# Designing a minibinder against a DUF559 domain-containing protein

The target is a DUF559 domain-containing protein from an Altiarchaeales archaeon.

Target sequence: MISQLAKSVRESLKKALPNTLIKEEEYISYKGQRLFFDFYLPTLHLYVEVQGVQHTEFVEHFHKDASAYRAQKKRDALKKEWCDLNDETLLCIHHNEIPISTADLLLKIEEAQNNG

Starting binder: DRYIERLIAENPSFRLFIAWVLRRVRRFKRRDDDLDDLVRLIRQILQRNRDFLEFIGVDEDDVFDYIMEEMR

Predicted starting complex, target first:
């Protein structure tokens, strides 16, 4: 099920890149884990991940939350590693950036391509 | 190729595609400077994306020439 944040990003991608195929909810297998991405644009070799509020904060009152947080950070590192090894670009869009304009989205894609 | 540069400036999908191709080809060239291998890589990339290039309305051979010029 696609989140409201991901739906907003999808519409921005369609507007910025109107005739480019967008695949949704893509998985890859790497180092024994299935890694999830919100979108993949195969022609551009671009994976897009939308990061919600829980992605950015550790809730300090619970030890299982700390373990889950560390596991998430390890998966994030694996996603970046896999993309780098396969000449794929990974763009992460933080909830604070949403809704994102088409101009800002294109700039972020270009920046992500240059940093990969 | 003046029309290729215009397409890059005016079409974000084409611009981002070209940027990816150039990066991929430059990474390859650092490890293998055999011209025949470089040509094969570029031709394979363009062949795999033929439908996209037809949609953009750009000649595959013109894109090849542009990429080769950027590698010199």
């Amino acid at each position: 099920m696609i989140s409201q944040l991901a739906k907003s990003v999808r519409e921005s991608l369609k507007k910025a890149l109107p005739n480019t195929l967008i695949k949704e909810e893509e998985y890859i297998s790497y180092k024994g884990q299935r890694l999830f991405f919100d979108f993949y644009l195969p022609t551009l070799h671009l994976y897009v991940e939308v990061q919600g509020v829980q992605h950015t904060e550790f809730v300090e009152h619970f030890h299982k939350d700390a373990s889950a947080y560390r596991a998430q950070k390890k998966r994030d590192a694996l996603k970046k590693e896999w993309c780098d090894l396969n000449d794929e670009t990974l763009l992460c869009i933080h909830h604070n950036e949403i809704p994102i304009s088409t101009a800002d989205l294109l700039l972020k894609i270009e920046e992500a391509q240059n940093n990969g | 190729d003046r029309y290729i540069e215009r397409l890059i400036a005016e079409n974000p999908s084409f611009r981002l595609f070209i940027a990816w191709v150039l990066r991929r080809v430059r990474r390859f060239k650092r490890r293998d400077d055999d011209l025949d291998d470089l040509v094969r890589l570029i031709r394979q990339i363009l062949q795999r994306n033929r439908d996209f290039l037809e949609f953009i309305g750009v000649d595959e051979d013109d894109v090849f020439d542009y990429i080769m010029e950027e590698m010199r």

Every structure and binding outcome described here is predicted by computation, not measured.

## Trial 1

Binder Trp20 touches target His45 and hydrogen-bonds to the Asp87 backbone, Arg23 bonds to the target's Gln113 backbone, and Arg24 forms a salt bridge with Asp87. What do Trp20His, Arg23Asn and Arg24Lys do?

Result: Predicted affinity falls sharply, so the starting binder remains the working design. His20 contacts target Leu44 and His45, bonding to the Leu44 backbone instead of Asp87. Asn23 keeps the hydrogen bond and Lys24 the salt bridge, so the contacts do not readily explain the drop.

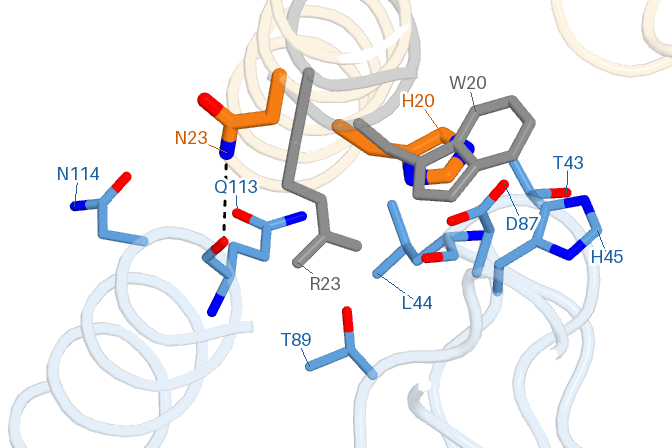
Trp20His and Arg23Asn near target His45, Asp87 and Gln113, with old side chains gray, new ones orange and target residues blue. In every panel, a dashed line is a polar contact in that particular model; the text goes by what most predictions agree on, which may be fewer bonds.

## Trial 2

Binder Pro12 rests against target Leu106, while Ser13 and Arg23 hydrogen-bond to the target's Thr20 and Gln113 backbone, respectively. How do Pro12Trp, Ser13Asp and Arg23Tyr fare?

Result: The variant scores far below the working design. Trp12 adds contact with target Glu110, Asp13 bonds to target Asn19 and Thr20, and Tyr23 switches to the target's Gly116 backbone. The bulky aromatics may cost more than the new bonds repay, but no substitution is isolated.

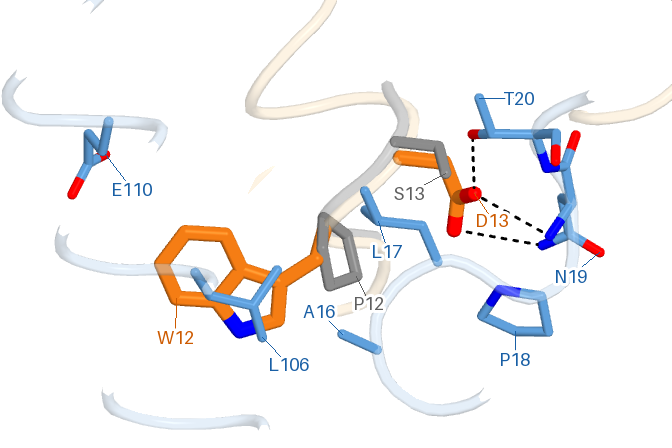
Ser13Asp and Pro12Trp near target Asn19, Thr20, Leu106 and Glu110.

## Trial 3

In binder helix 3, Phe52 lies against target Thr43 and Phe55 against target Asn19. What follows from Phe52Pro and Phe55Tyr?

Result: Computed binding goes down. Pro52 still meets Thr43, and Tyr55 adds a hydrogen bond to the Asn19 backbone. Proline lacks a backbone amide hydrogen and may unsettle the helix.

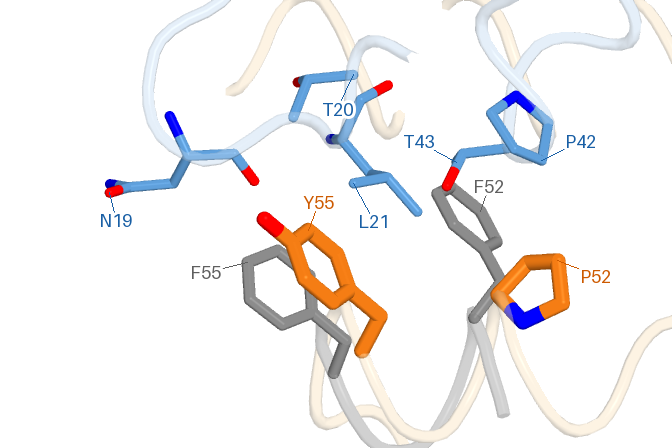
Phe55Tyr and Phe52Pro near target Asn19 and Thr43, with the old binder overlaid on the new pose.

## Trial 4

In helix 2, binder Ser13 bonds to target Thr20, Arg23 bonds to the target's Gln113 backbone, and Arg27 pairs with target Asp87. What happens with Ser13Glu, Arg23Lys and Arg27Lys?

Result: Predicted affinity rises, and this becomes the working design. Glu13 lies along the target's Leu17 and Asn19, bonding to backbone and side chain at Asn19 and Thr20. Both lysines preserve the earlier interactions, with Lys23 also reaching target Gly116 and Lys27 the target's Asp84 backbone. A carboxylate plausibly suits the hydrogen-bond donors of the Asn19 loop, although similar bonds from Asp13 did not rescue trial 2.

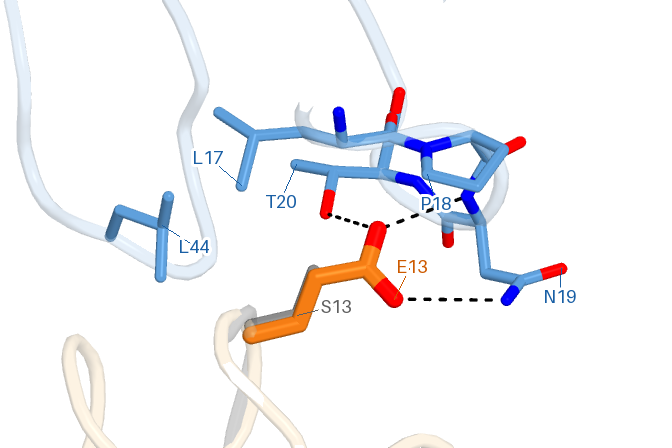
Ser13Glu beside target Leu17, Asn19 and Thr20.

## Trial 5

Binder Arg15 forms a salt bridge with target Glu110, while Lys23 touches target Gly116 and bonds to the Gln113 backbone. What is the effect of Arg15Lys and Lys23Ile?

Result: The variant underperforms in silico. Lys15 retains the salt bridge, but Ile23 only leans against Gln113. Losing a hydrogen-bond donor at position 23 is a plausible cause.

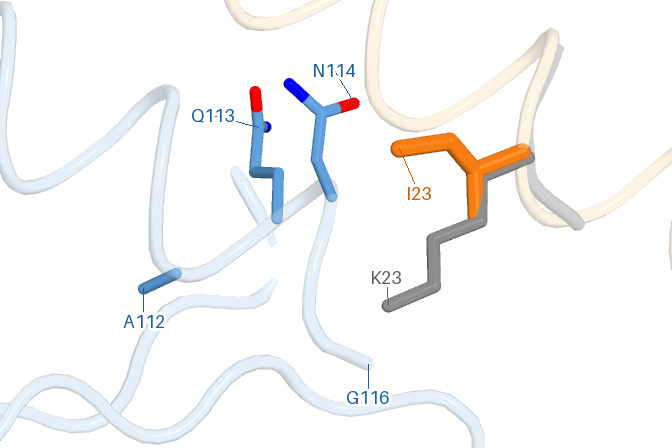
Lys23Ile near target Gln113 and Gly116.

## Trial 6

Binder Phe17 grazes target Thr43 and Leu44, and Trp20 meets target His45 and the Asp87 backbone. How does the design respond to Phe17Val and Trp20Phe?

Result: It is expected to be a much weaker binder. Val17 just brushes Leu44, and Phe20 contacts target Leu44, His45 and Gln113. Binder Leu16 and Lys23 lose their bonds to Gln113, and binder Phe52 leaves Thr43, suggesting an unfavorable shift despite some new contacts elsewhere.

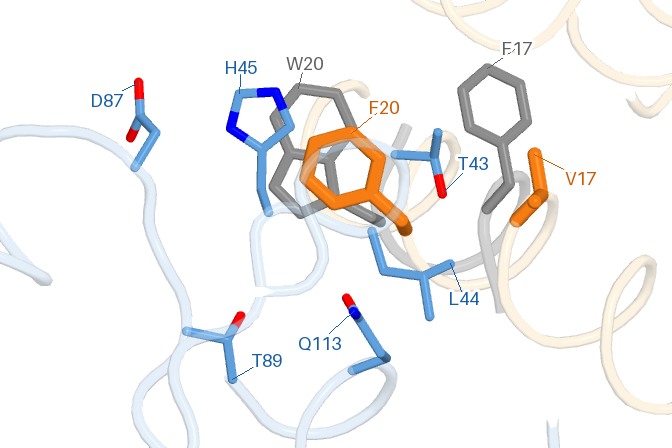
Trp20Phe and Phe17Val near target Thr43, Leu44 and His45.

## Trial 7

Binder Glu13 hydrogen-bonds to target Asn19 and Thr20, while Phe17 skims target Thr43 and Leu44. Where do Glu13Lys and Phe17Thr lead?

Result: Computed binding goes down steeply, and the binder cannot be placed reliably. Reversing the charge at position 13 may disrupt the loop bonds, though shrinking Phe17 could also matter.

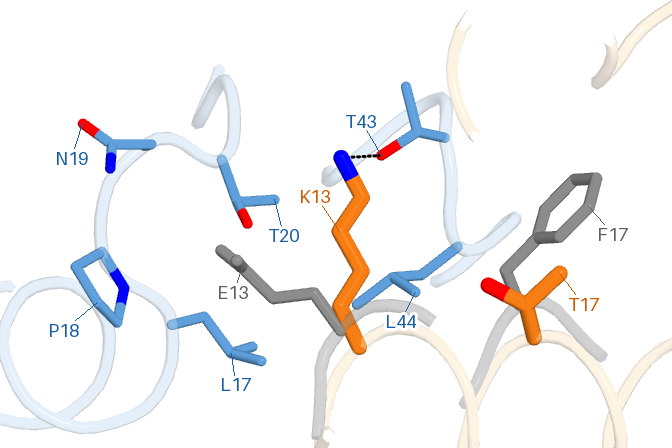
Glu13Lys and Phe17Thr with target Asn19, Thr20, Thr43 and Leu44.

## Trial 8

Binder Glu13 bonds to the target's Asn19 loop, and Arg24 pairs with target Asp87. What do Glu13Met and Arg24Met change?

Result: Predicted affinity falls a long way. Met13 nestles among target Leu17, Thr20, Thr43 and Leu44, and Met24 touches Asp87. Nonpolar contact apparently cannot make up for the lost hydrogen bonds and salt bridge together.

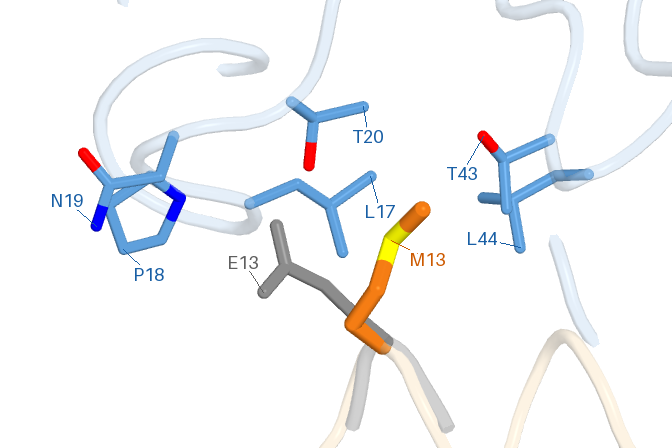
Glu13Met near target Leu17, Thr20, Thr43 and Leu44.

## Trial 9

Binder Asn49 only just reaches target Thr43, and Phe55 sits against target Asn19. How do Asn49Tyr and Phe55His compare?

Result: The pair scores far below the working design. Tyr49 contacts Thr43 and bonds to target His45, His55 stays against Asn19, and binder Lys27 loses its bond to target Asp84. These modest changes leave the size of the drop unexplained.

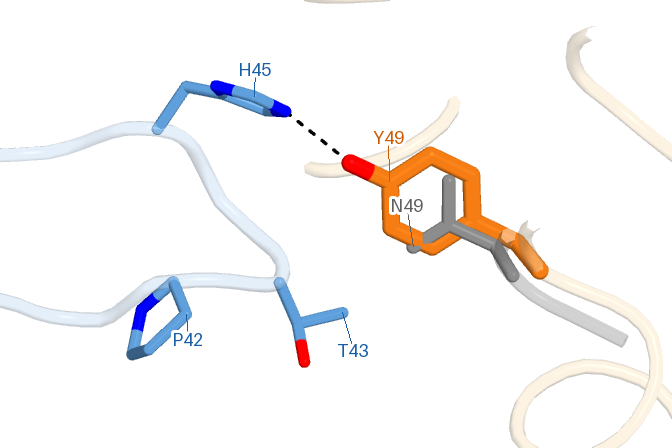
Asn49Tyr near target Pro42, Thr43 and His45.

## Trial 10

Binder Trp20 engages target His45 and the Asp87 backbone, whereas binder Arg30 has no lasting partner on the target. What comes of Trp20Ser and Arg30Ala?

Result: The variant outperforms the working design in silico and replaces it. Ser20 touches target Leu44 and bonds to its backbone, while Ala30 remains unengaged. Binder Arg24 leaves Asp87 to bond with His45. Removing the large indole may let the arginine reach His45, though Ala30, which favors helices, could also contribute.

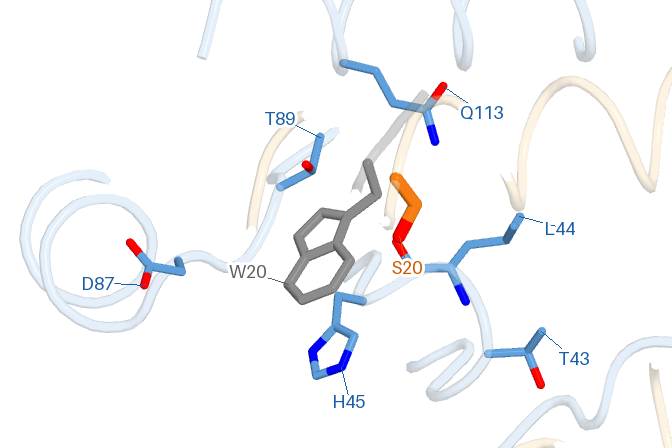
Trp20Ser near target Leu44, His45 and Asp87.

## Trial 11

Binder Glu13 and Phe55 both meet target Asn19, the glutamate through hydrogen bonds as well as packing. What is the outcome of Glu13Phe and Phe55Gln?

Result: Computed binding goes far down. Phe13 touches target Leu17, Thr20, Thr43 and Leu44 without hydrogen bonds, Gln55 has no stable contact, and binder Leu16 loses its bond to target Gln113. Releasing Asn19 at both positions probably contributes.

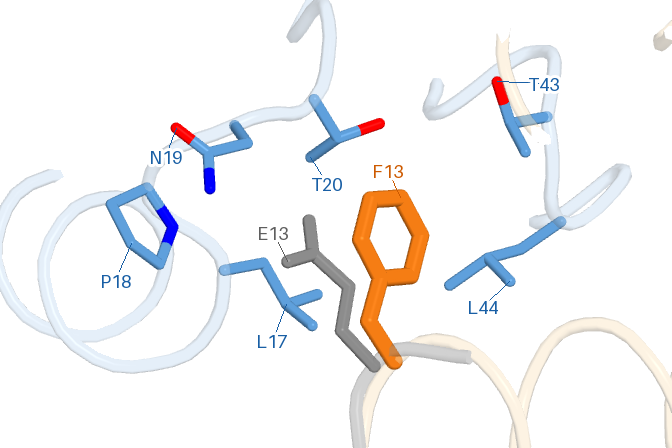
Glu13Phe near target Leu17, Thr20, Thr43 and Leu44.

## Trial 12

Binder Phe17 and Phe52 now both rest on target Thr43, Phe52 also meets target Asn19, and Lys27 pairs with target Asp87. What happens with Phe17Met, Lys27Tyr and Phe52Ala?

Result: A much weaker binder is expected. Met17 makes only glancing contact, Ala52 makes none that persists, and Tyr27 trades the salt bridge for a bond to the target's Gly116 backbone. Lost aromatic packing and lost charge pairing may both count.

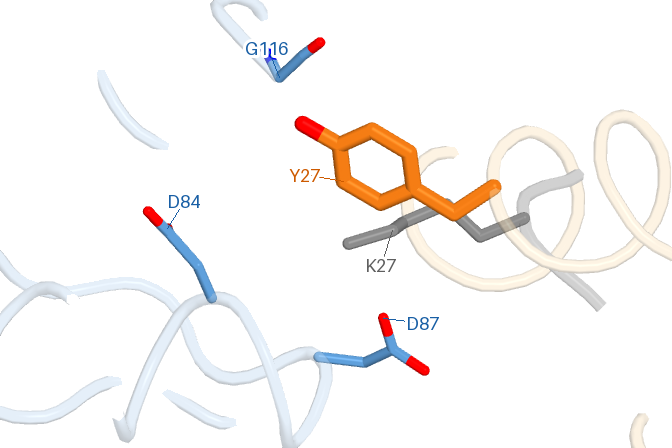
Lys27Tyr with target Asp84, Asp87 and Gly116.

## Trial 13

Binder Ser20 bonds to the target's Leu44 backbone, and Ile56 brushes target Asn19. How do Ser20Thr and Ile56Thr fare?

Result: Computed binding goes up, and both substitutions enter the working design. Binder Thr20 fits against target Leu44 and His45 and bonds to Gln113, while Thr56 has no lasting contact. Binder Glu13 additionally reaches target Pro18, and Arg24 bonds to the target's Asp87 backbone. Threonine's extra methyl may improve the fit while preserving a hydroxyl, but its effect cannot be separated from that of Thr56.

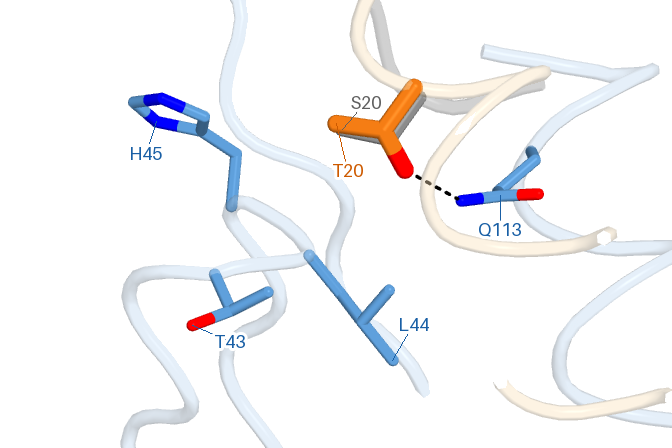
Ser20Thr near target Leu44, His45 and Gln113.

## Trial 14

Binder Glu13 spans the target loop from Leu17 to Thr20, and Arg24 bonds to target His45 and the Asp87 backbone. What do Glu13Lys and Arg24Tyr do?

Result: Predicted affinity falls heavily, with no dependable binding arrangement. The resemblance to trial 7 casts suspicion on Lys13, although neither trial tests it alone.

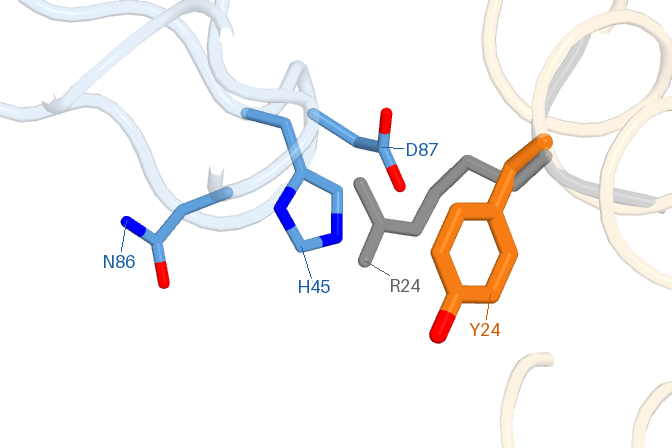
Arg24Tyr near target His45, Asn86 and Asp87, with the variant overlaid on the earlier design's pose.

## Trial 15

Binder Glu13 bonds to the target's Asn19 loop, and Phe17 lies against target Thr43. What follows from Glu13Ile and Phe17Thr?

Result: The variant greatly underperforms in silico, and its position on the target is uncertain. Isoleucine's side chain cannot hydrogen-bond and threonine offers less surface than phenylalanine, so neighboring footholds may be lost together.

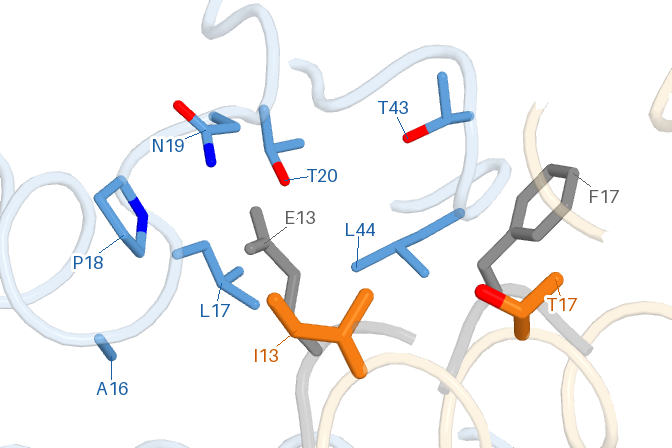
Glu13Ile and Phe17Thr with target Asn19, Thr20 and Thr43.

## Trial 16

Binder Glu13 bonds to backbone and side chain at target Asn19 and Thr20. The binder's own Thr20 meets target Leu44, His45 and Gln113. What is the effect of Glu13Gln and Thr20Ser?

Result: The variant scores far below the working design. Gln13 keeps bonds only to the target's Asn19 backbone and Thr20 side chain, Ser20 touches only Leu44, and binder Leu16 and Lys23 lose their bonds to Gln113. Since serine served in an earlier working design, the loss may owe much to replacing a carboxylate with a neutral amide.

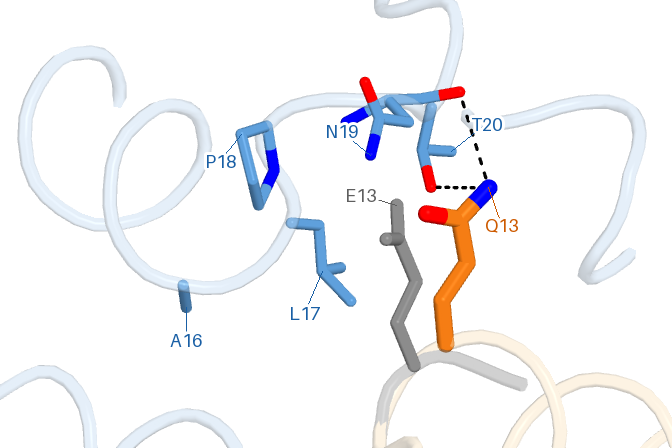
Glu13Gln beside target Leu17, Asn19 and Thr20.

## Trial 17

Binder Glu13 holds the target's Asn19 loop, and Phe52 contacts target Asn19 and Thr43. How does the design respond to Glu13Met and Phe52Ile?

Result: It is expected to bind far more weakly. Met13 repeats its packing from trial 8 without the loop bonds, Ile52 scarcely reaches Thr43, and binder Phe17 leaves that residue. Binder Arg15 gains a salt bridge to target Glu110, but gains elsewhere apparently cannot compensate.

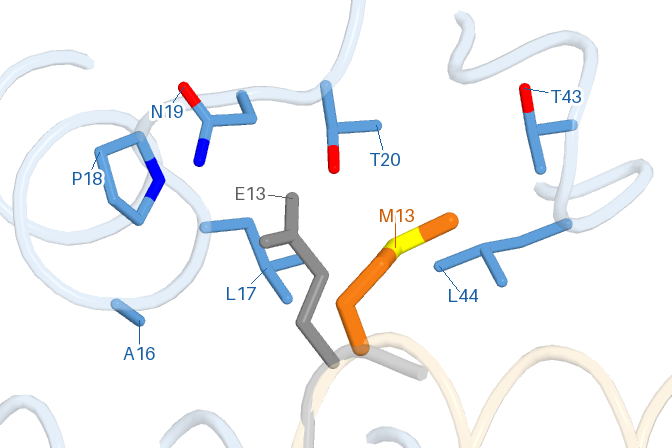
Glu13Met near target Leu17, Thr20, Thr43 and Leu44.

## What the predictions favor

The best design comes from trial 13 and scores far above the start. It carries Ser13Glu, Trp20Thr, Arg23Lys, Arg27Lys, Arg30Ala and Ile56Thr.

Final binder: DRYIERLIAENPEFRLFIATVLKRVRKFKARDDDLDDLVRLIRQILQRNRDFLEFTGVDEDDVFDYIMEEMR

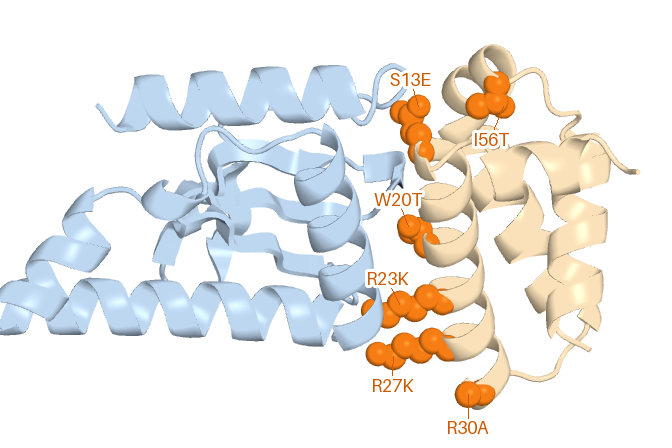
The final complex, with the target pale blue, the binder pale orange and side chains that differ from the start as orange spheres.

Substitutions always came in groups, so preferences at single positions are inferences. Binder helix 2 carries most of the interface. The predictions favor glutamate at position 13 for the target's Asn19 loop, and a small hydroxyl-bearing residue, especially threonine, at position 20 beside target Leu44 and His45. They also favor long, basic hydrogen-bond donors: Lys23 for the target's Gln113 backbone, Arg24 for target His45 and Asp87, and Lys27 for the charge on Asp87.

Nonpolar contacts surround these bonds. Binder Pro12 meets target Leu106, Leu16 meets target Ile109 and Glu110, and the binder's Phe17, Phe52 and Phe55 together cover target Thr43 and Asn19. Binder Asn49 adds a hydrogen bond to Thr43.

The predictions disfavor variants that exchange Glu13 for a positive, nonpolar or amide side chain, remove the donor at position 23, or replace those phenylalanines. Extra contacts alone are no assurance of higher predicted affinity.